A tyrosine on a helical face of Dps, a ferritin-like protein that protects DNA from oxidative damage, offers a binder both an aromatic ring and a hydroxyl. Here a nanobody is fitted to that face. All structures and binding outcomes are predictions from modelled interfaces, not measurements.

Target: MIEDLVSRVFAMRNAAHLAHWSTKSYAEHKALGKFYDELIDKIDSIIEAYQGWFGLIGEVRMIVMSKKDIAEAIRTDLTWMGANRDKICKKNTMMENLIDDLMQLYSTTHYKLVNLK

Starting nanobody: QVQLQESGGGLVQAGGSLRLSCAASGSIFRIFINGWYRQAPGKQRELLASITSKGKTDYADSVKDRFTISRDNAKNTVYLQINSLKPEDTAVYYCNSSLLDSSSIFEIYWGQGTQVTVSS

The two are predicted to dock like this:
């Protein structure tokens, strides 16, 4: 389960970076730039905590984001994280806090994207 | 089913103040961010203020010295204190909430609005 989260976050980071280059909106450009930078710090903290509690993660499959609309992609992965939160966190409070911080980053970015358009 | 309800609007003289409230109810797992908006007749709806669940706020330049957003996490309620009101502040005020419901669906929910009328 944790490996699937990593796969999704890396795909999201790359999709956000590409959208950051392609957008004609300066406000969207700034929001996406901050987003993909913060994603890397968030996932690193999550995986370091996970491995400290549960041991090394398994093989991570590299995937490509299929959705063209970055705001819709963020919304979709927010829903996925909510549905899988308990399986990812294994009732560990530190993991829950870190996953909730990741979801907060996604939700804040989504809010900016839909309100800047 | 998630519902937002605004309250606290009404008629007030210029220079006056109102406190608007927005209560969220229903099958909510986690609220991430709330916003307050207004729409005057014939104008586009504008974002006035937003607040994250951790308390980080943001304001439109037009209102940032007069309006204050706050929230009570225990009550799932967000507030907008609106001070030094001017006739141009007359509008319907709306709140929204960006949240996960209990079925893990992420959406932005809107209230029905509350009228604020500022007389000169």
């Amino acid at each position: 389960m944790i490996e699937d989260l990593v796969s999704r976050v890396f795909a999201m980071r790359n999709a956000a970076h590409l959208a950051h280059w392609s957008t004609k909106s300066y406000a969207e450009h700034k929001a996406l730039g901050k987003f993909y930078d913060e994603l890397i710090d968030k996932i690193d903290s999550i995986i370091e905590a996970y491995q400290g509690w549960f041991g090394l993660i398994g093989e991570v499959r590299m995937i490509v984001m299929s959705k063209k609309d970055i705001a819709e992609a963020i919304r979709t992965d927010l829903t996925w994280m909510g549905a899988n939160r308990d399986k990812i966190c294994k009732k560990n409070t530190m993991m829950e806090n870190l996953i909730d911080d990741l979801m907060q980053l996604y939700s804040t970015t989504h809010y900016k994207l839909v309100n800047l358009k | 089913q998630v519902q937002l309800q605004e309250s606290g609007g009404g008629l007030v003289q210029a220079g006056g103040s109102l406190r608007l409230s927005c209560a969220a109810s229903g099958s909510i797992f986690r609220i991430f961010i709330n916003g307050w908006y207004r729409q005057a007749p014939g104008k586009q709806r504008e974002l006035l203020a937003s607040i994250t669940s951790k308390g980080k706020t943001d304001y439109a330049d037009s209102v940032k010295d007069r309006f204050t957003i706050s929230r009570d996490n225990a009550k799932n309620t967000v507030y907008l204190q609106i001070n030094s009101l001017k006739p141009e502040d007359t509008a319907v005020y709306y709140c929204n909430s960006s949240l996960l419901d209990s079925s893990s669906i992420f959406e932005i929910y809107w209230g029905q609005g509350t009228q604020v009328t500022v007389s000169s």

Numbering is sequential along each chain rather than by an antibody scheme, and mutations are always in the nanobody. At the start, the tyrosine, target Y111, meets nanobody I33, Y37 and N96, while nanobody F32 and F106 lie against the helices nearby. Each design is built from, and compared with, the working design, the best up to that point.

## Design 1

Do N34S in CDR1 and I108L in CDR3 enhance affinity, reduce it or leave it alone? They reduce predicted affinity. Position 34 only grazes target Y111 either way, while the leucine leans on Y111 where isoleucine met target H110. Leaving H110 may matter, but neither mutation is tested alone.

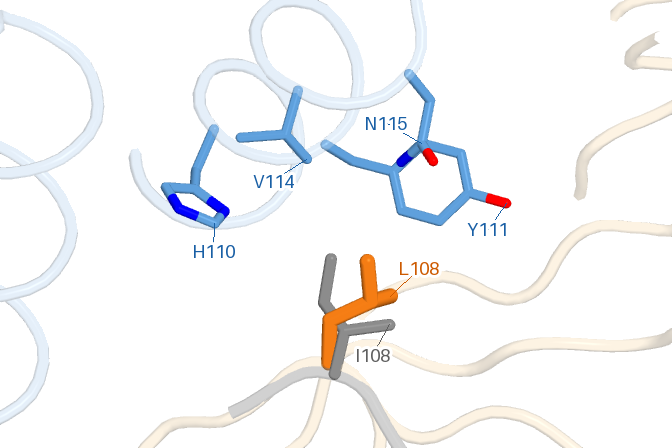
I108L near target H110 and Y111, with the old side chain gray, the new one orange and target residues blue. Throughout, dashed lines are the polar contacts of just the one model drawn; only those that persist from model to model count as bonds in the text.

## Design 2

Is S98Y in CDR3 bad news for binding? No, predicted binding improves. Serine hardly reaches target Y111, whereas tyrosine lies against target S107, H110 and Y111 and hydrogen-bonds to H110. The ring probably fills unused space, outweighing the contacts nanobody S104 loses with target G82 and A83. S98Y joins the working design.

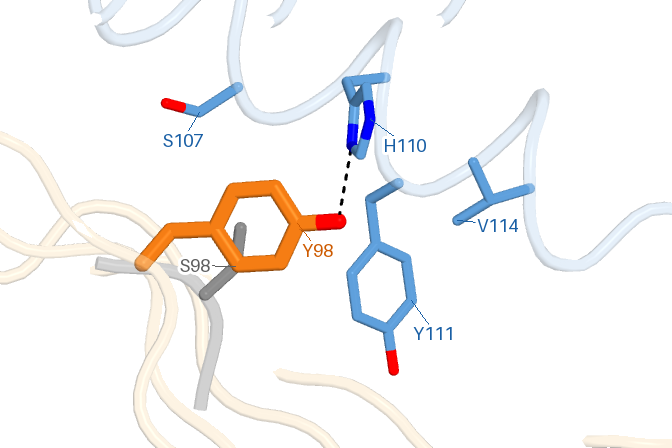
S98Y with target S107, H110 and Y111.

## Design 3

Would you keep I33R in CDR1 with S104G in CDR3? Drop them, as predicted binding falls sharply. Arginine still touches target Y111 and adds a hydrogen bond to target T108, and glycine makes a backbone bond to target A83. However, nanobody F32 leaves target S107. Confining a charge beside the aromatic patch may cost more than the new bonds repay.

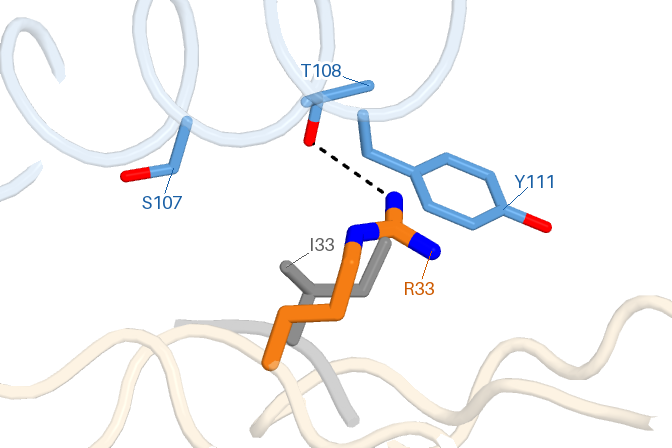
I33R with target S107, T108 and Y111.

## Design 4

Is binding better or worse with N34R and Y98L? It is predicted to be much worse, and the nanobody cannot be placed reliably. Leucine lacks the ring and hydroxyl that engaged target H110 and Y111, while arginine adds bulk and charge where there was no stable contact. Either could be responsible.

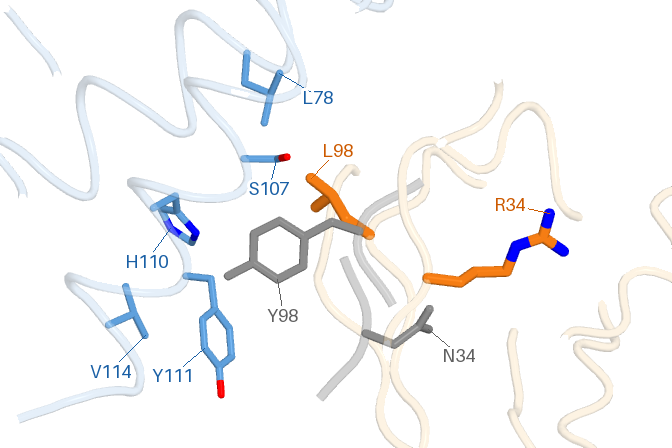
Y98L and N34R near target S107, H110 and Y111.

## Design 5

How would you classify R30H in CDR1? It strongly reduces predicted affinity, leaving the binding orientation uncertain. Arginine forms a salt bridge with target D100, which the shorter, mostly neutral histidine probably cannot replace.

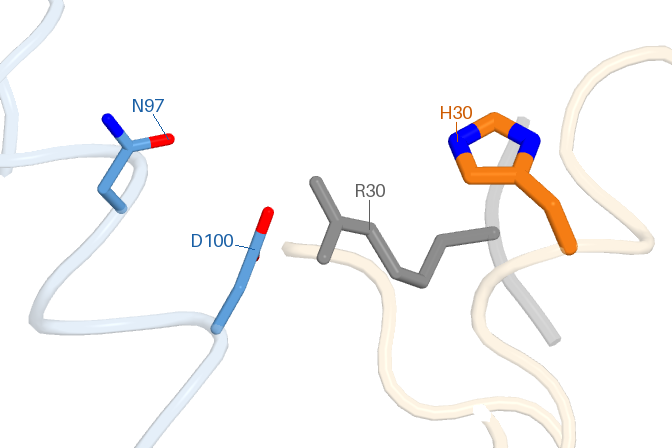
R30H near target N97 and D100, laid onto the earlier design's pose.

## Design 6

Does R30N spell trouble? Yes, predicted binding suffers badly, again without a dependable arrangement. Asparagine can donate hydrogen bonds, but it has neither arginine's charge nor its reach toward target D100. Polarity alone seems insufficient.

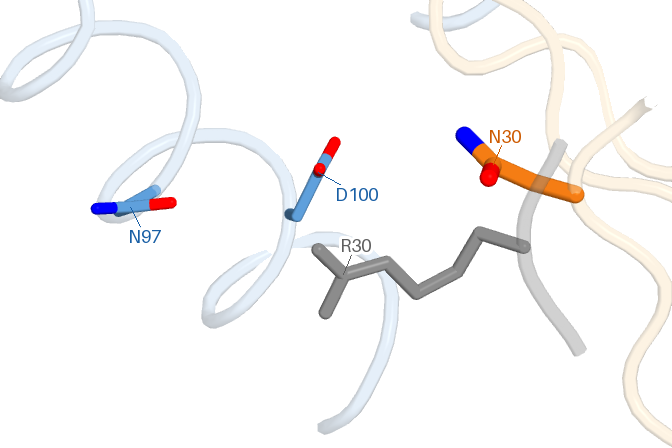
R30N near target N97 and D100, laid onto the earlier design's pose.

## Design 7

Are Y98R and S104N worth keeping? No, computed binding drops steeply. Arginine retains the hydrogen bond to target H110 and contact with Y111, but no longer lies against target S107 or H110. Asparagine gains contacts at target G82 and A83, while nanobody F106 loses target M103. The tyrosine's flat surface may matter beyond its hydrogen bond.

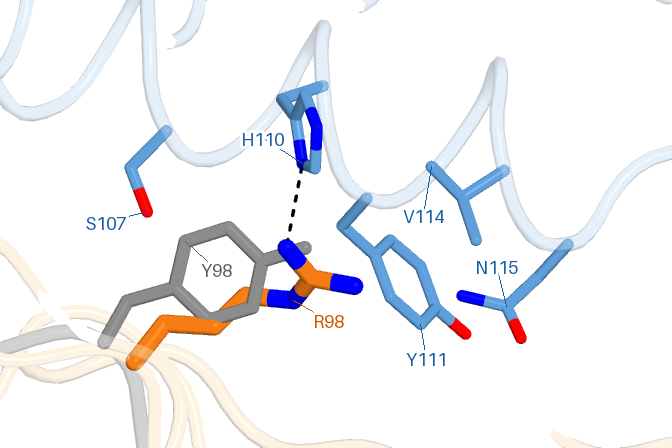
Y98R with target S107, H110 and Y111.

## Design 8

Which way does binding move with S104G and I108T? Far down, in the prediction. Threonine swaps isoleucine's nonpolar contact with target R75 for a hydrogen bond, and position 104 remains peripheral. Nanobody L100 and F106 both lose target M103, suggesting that CDR3 sits less snugly.

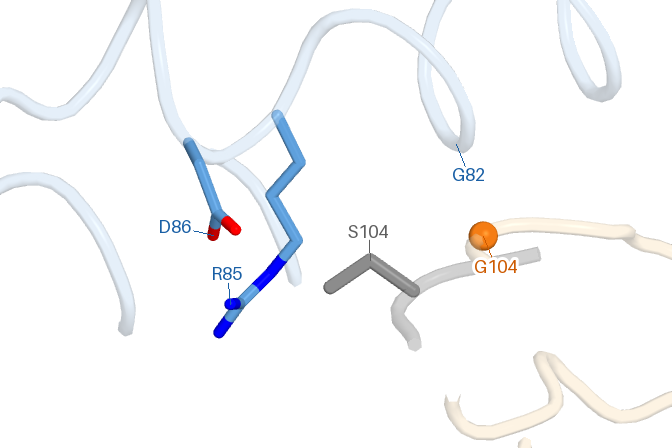
S104G near target G82, R85 and D86.

## Design 9

What do I33R and Y98D do to affinity? They greatly reduce it in the model, which finds no trustworthy placement. Both residues that rested against target Y111 become charged, and charges are generally costly to strip of water against such a surface.

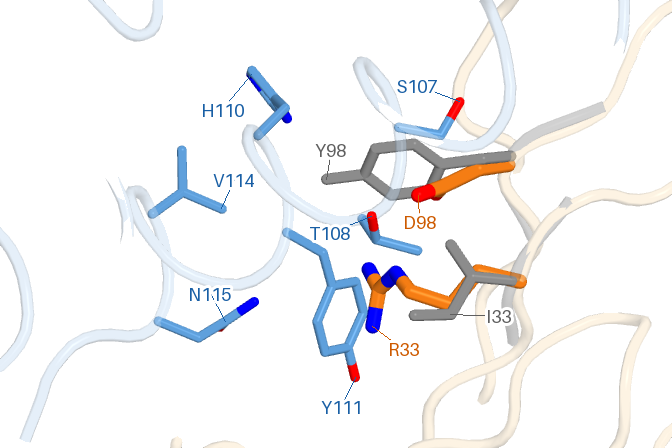
Y98D and I33R near target S107, H110 and Y111, laid onto the earlier design's pose.

## Design 10

Are T52Y and K56Q in CDR2 bad news? No, predicted binding rises. Tyrosine rests on target T108, which threonine only brushed, and nanobody I33 gains target S107. Glutamine makes no lasting contact but removes a positive charge near target K34. Better packing, less repulsion or both could explain the gain, and both mutations enter the working design.

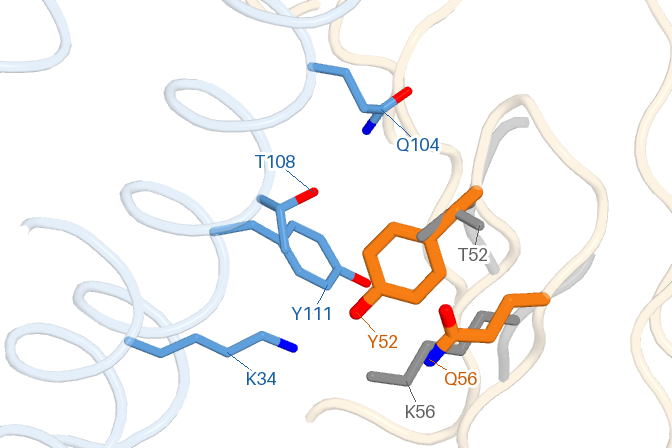
T52Y and K56Q with target K34, Q104 and T108.

## Design 11

Would you keep or drop L100S in CDR3? Drop it, since predicted binding is far weaker and the complex becomes uncertain. Leucine only skims target G82, R85 and M103, so its contacts hardly explain this. It may help shape the loop.

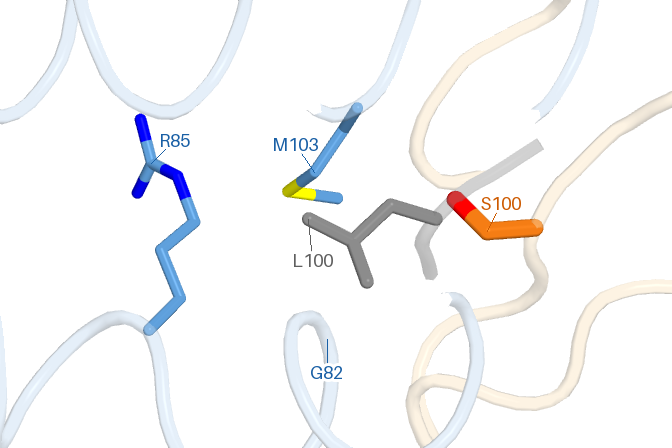
L100S near target G82, R85 and M103.

## Design 12

Is binding stronger or weaker with Y98N and E107R in CDR3? It is expected to be much weaker. Asparagine gives up target H110 and scarcely reaches target S107 and Y111. Reversing the charge at nanobody 107 also removes a salt bridge to target R75. Both losses plausibly contribute.

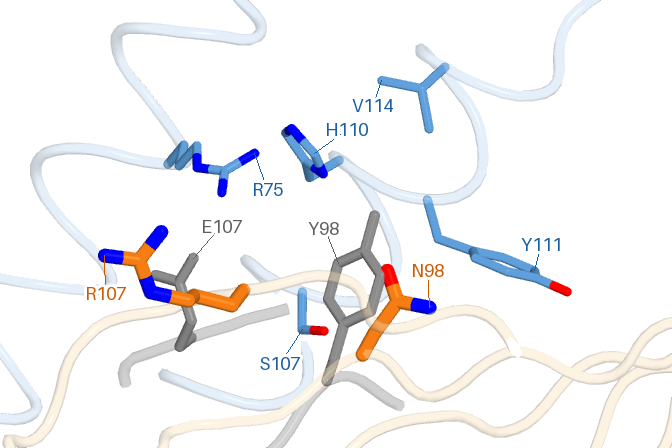
Y98N and E107R with target R75, H110 and Y111.

## Design 13

Is I33L enhancing, reducing or neutral? It markedly reduces predicted affinity. Leucine touches target S107 and Y111 just as isoleucine does, but neighbouring F32 slips off S107. That small change explains little, though isoleucine's branching close to the backbone may help position CDR1.

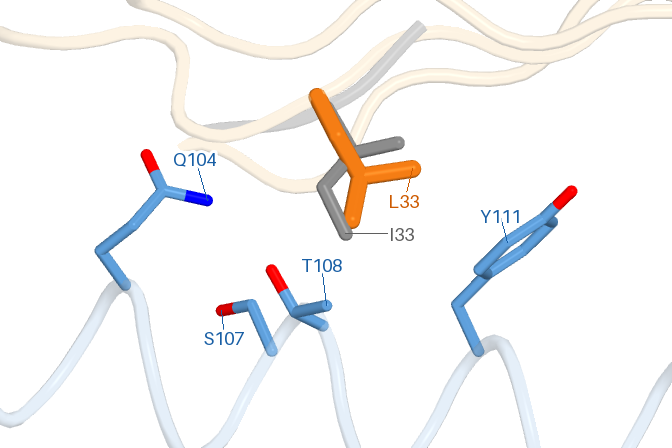
I33L with target S107 and Y111.

## Design 14

Do I33A and S104G hurt binding? Yes, heavily, according to the prediction. Glycine keeps the backbone bond to target A83, but alanine loses target S107 and nearly loses Y111. Nanobody S50 also loses its hydrogen bond to Y111, and nanobody K54 approaches the like-charged target K42. Alanine is probably too small, although its effect is not isolated.

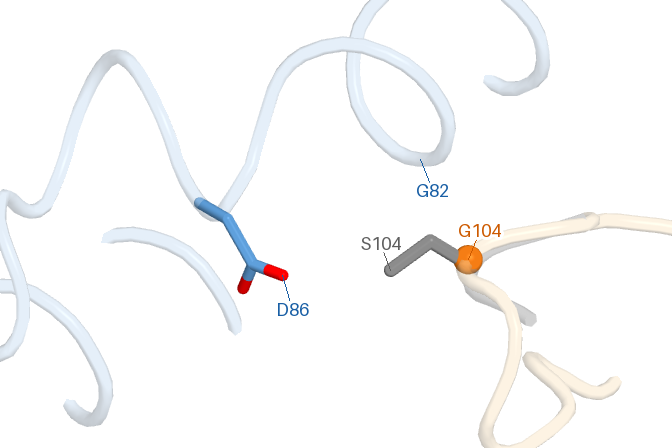
S104G near target G82 and D86.

## Design 15

Should N34V, with S50W in CDR2, stay or go? They go, because modelled binding falls a long way. Valine makes no lasting contact. Tryptophan touches target Y111 but forfeits serine's hydrogen bond to it, while nanobody F32 and F106 lose target S107 and M103 respectively. The large ring may be wedging the surfaces apart.

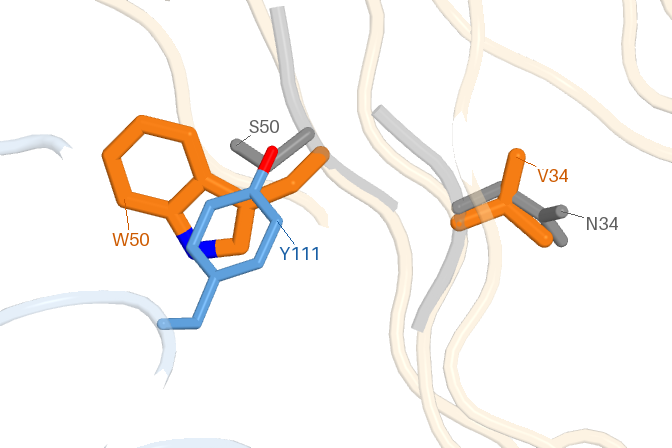
S50W and N34V near target Y111.

## Design 16

Is binding better or worse with R30P? Far worse, by prediction. The salt bridge to target D100 disappears, and nanobody F29 comes away from target R85. Proline may also distort the loop, but like histidine and asparagine it lacks a long, positively charged side chain.

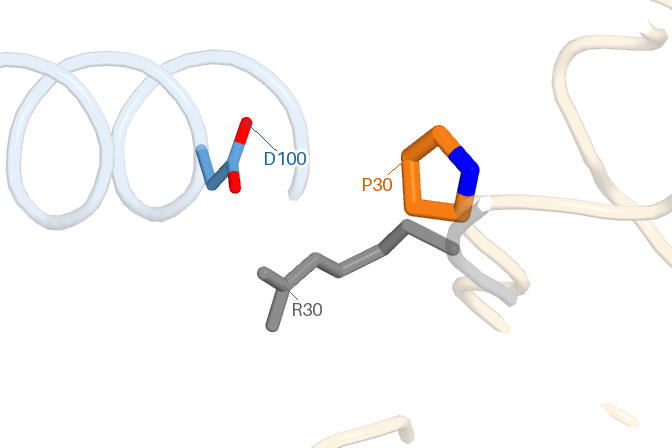
R30P near target D100.

## Design 17

Where would you place N34E with K54R in CDR2? Among the mutations that strongly reduce predicted affinity. Arginine gains a salt bridge to target D101, while glutamate loses asparagine's faint touch on target Y111. These contacts do not explain the fall, though glutamate could disturb the nanobody's own structure.

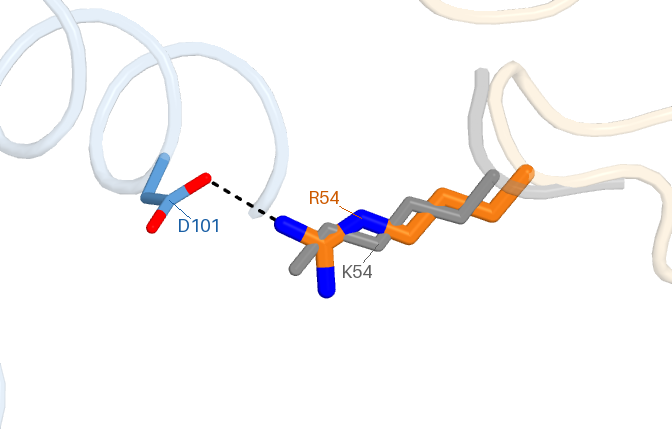
K54R with target D101.

## Design 18

Is F29Y in CDR1 bad news? No, it is neutral news, with predicted binding about the same. The ring still rests on target R85, and the hydroxyl adds a hydrogen bond that perhaps only replaces one to water. The working design keeps phenylalanine.

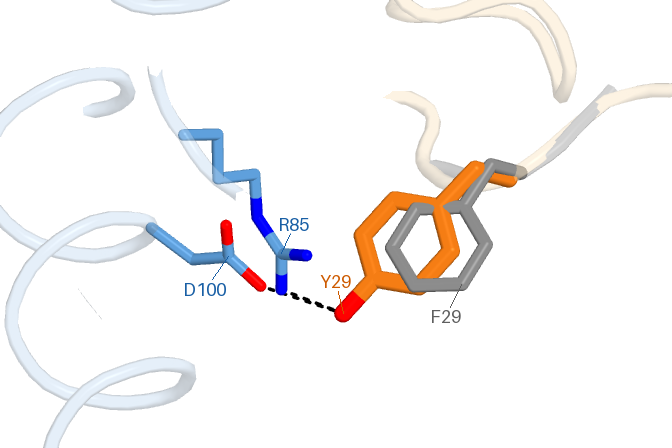
F29Y with target R85 and D100.

## Design 19

Would you keep S104I and E107A? Drop them, as predicted binding declines. Isoleucine reaches target R85 but gives up the backbone bond to A83, and alanine cannot form the salt bridge to target R75. The new contact apparently fails to cover these losses.

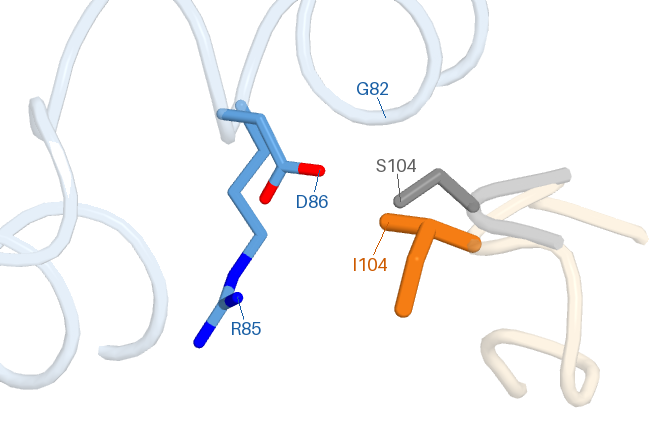
S104I with target G82, R85 and D86.

## What this target wants

The best design overall is design 10, which carries S98Y, T52Y and K56Q and is predicted to bind far better than the starting nanobody.

Final nanobody: QVQLQESGGGLVQAGGSLRLSCAASGSIFRIFINGWYRQAPGKQRELLASIYSKGQTDYADSVKDRFTISRDNAKNTVYLQINSLKPEDTAVYYCNSYLLDSSSIFEIYWGQGTQVTVSS

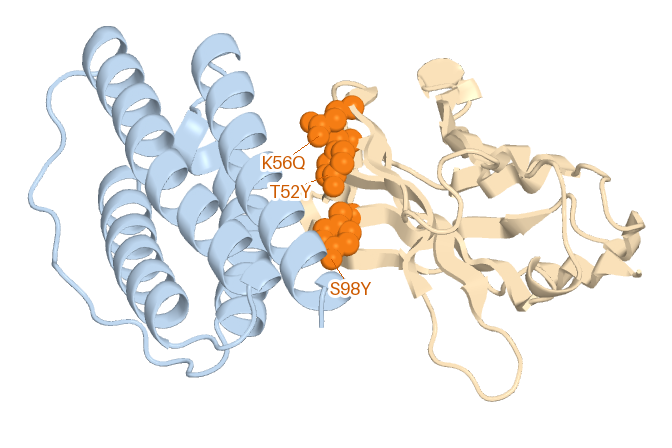
The final complex, with the target pale blue, the nanobody pale orange and side chains that differ from the start as orange spheres.

The predictions favor close packing around target S107, H110 and Y111, with tyrosine at nanobody 98, isoleucine at 33 and a small hydrogen-bonding serine at 50. Nanobody F32 and F106, never mutated here, cover target M103, and framework Y37 and L47 meet target N115. Tyrosine at 52 and neutral glutamine at 56 are favored as a pair.

Around this centre, the predictions favor arginine at nanobody 30 for target D100 and, on evidence from paired mutations only, glutamate at 107 for target R75. Leucine is preferred to serine at nanobody 100, and either phenylalanine or tyrosine suits 29.

They argue against replacing R30, reshaping I33 or putting charges against target Y111, and against trading snug packing for an extra hydrogen bond.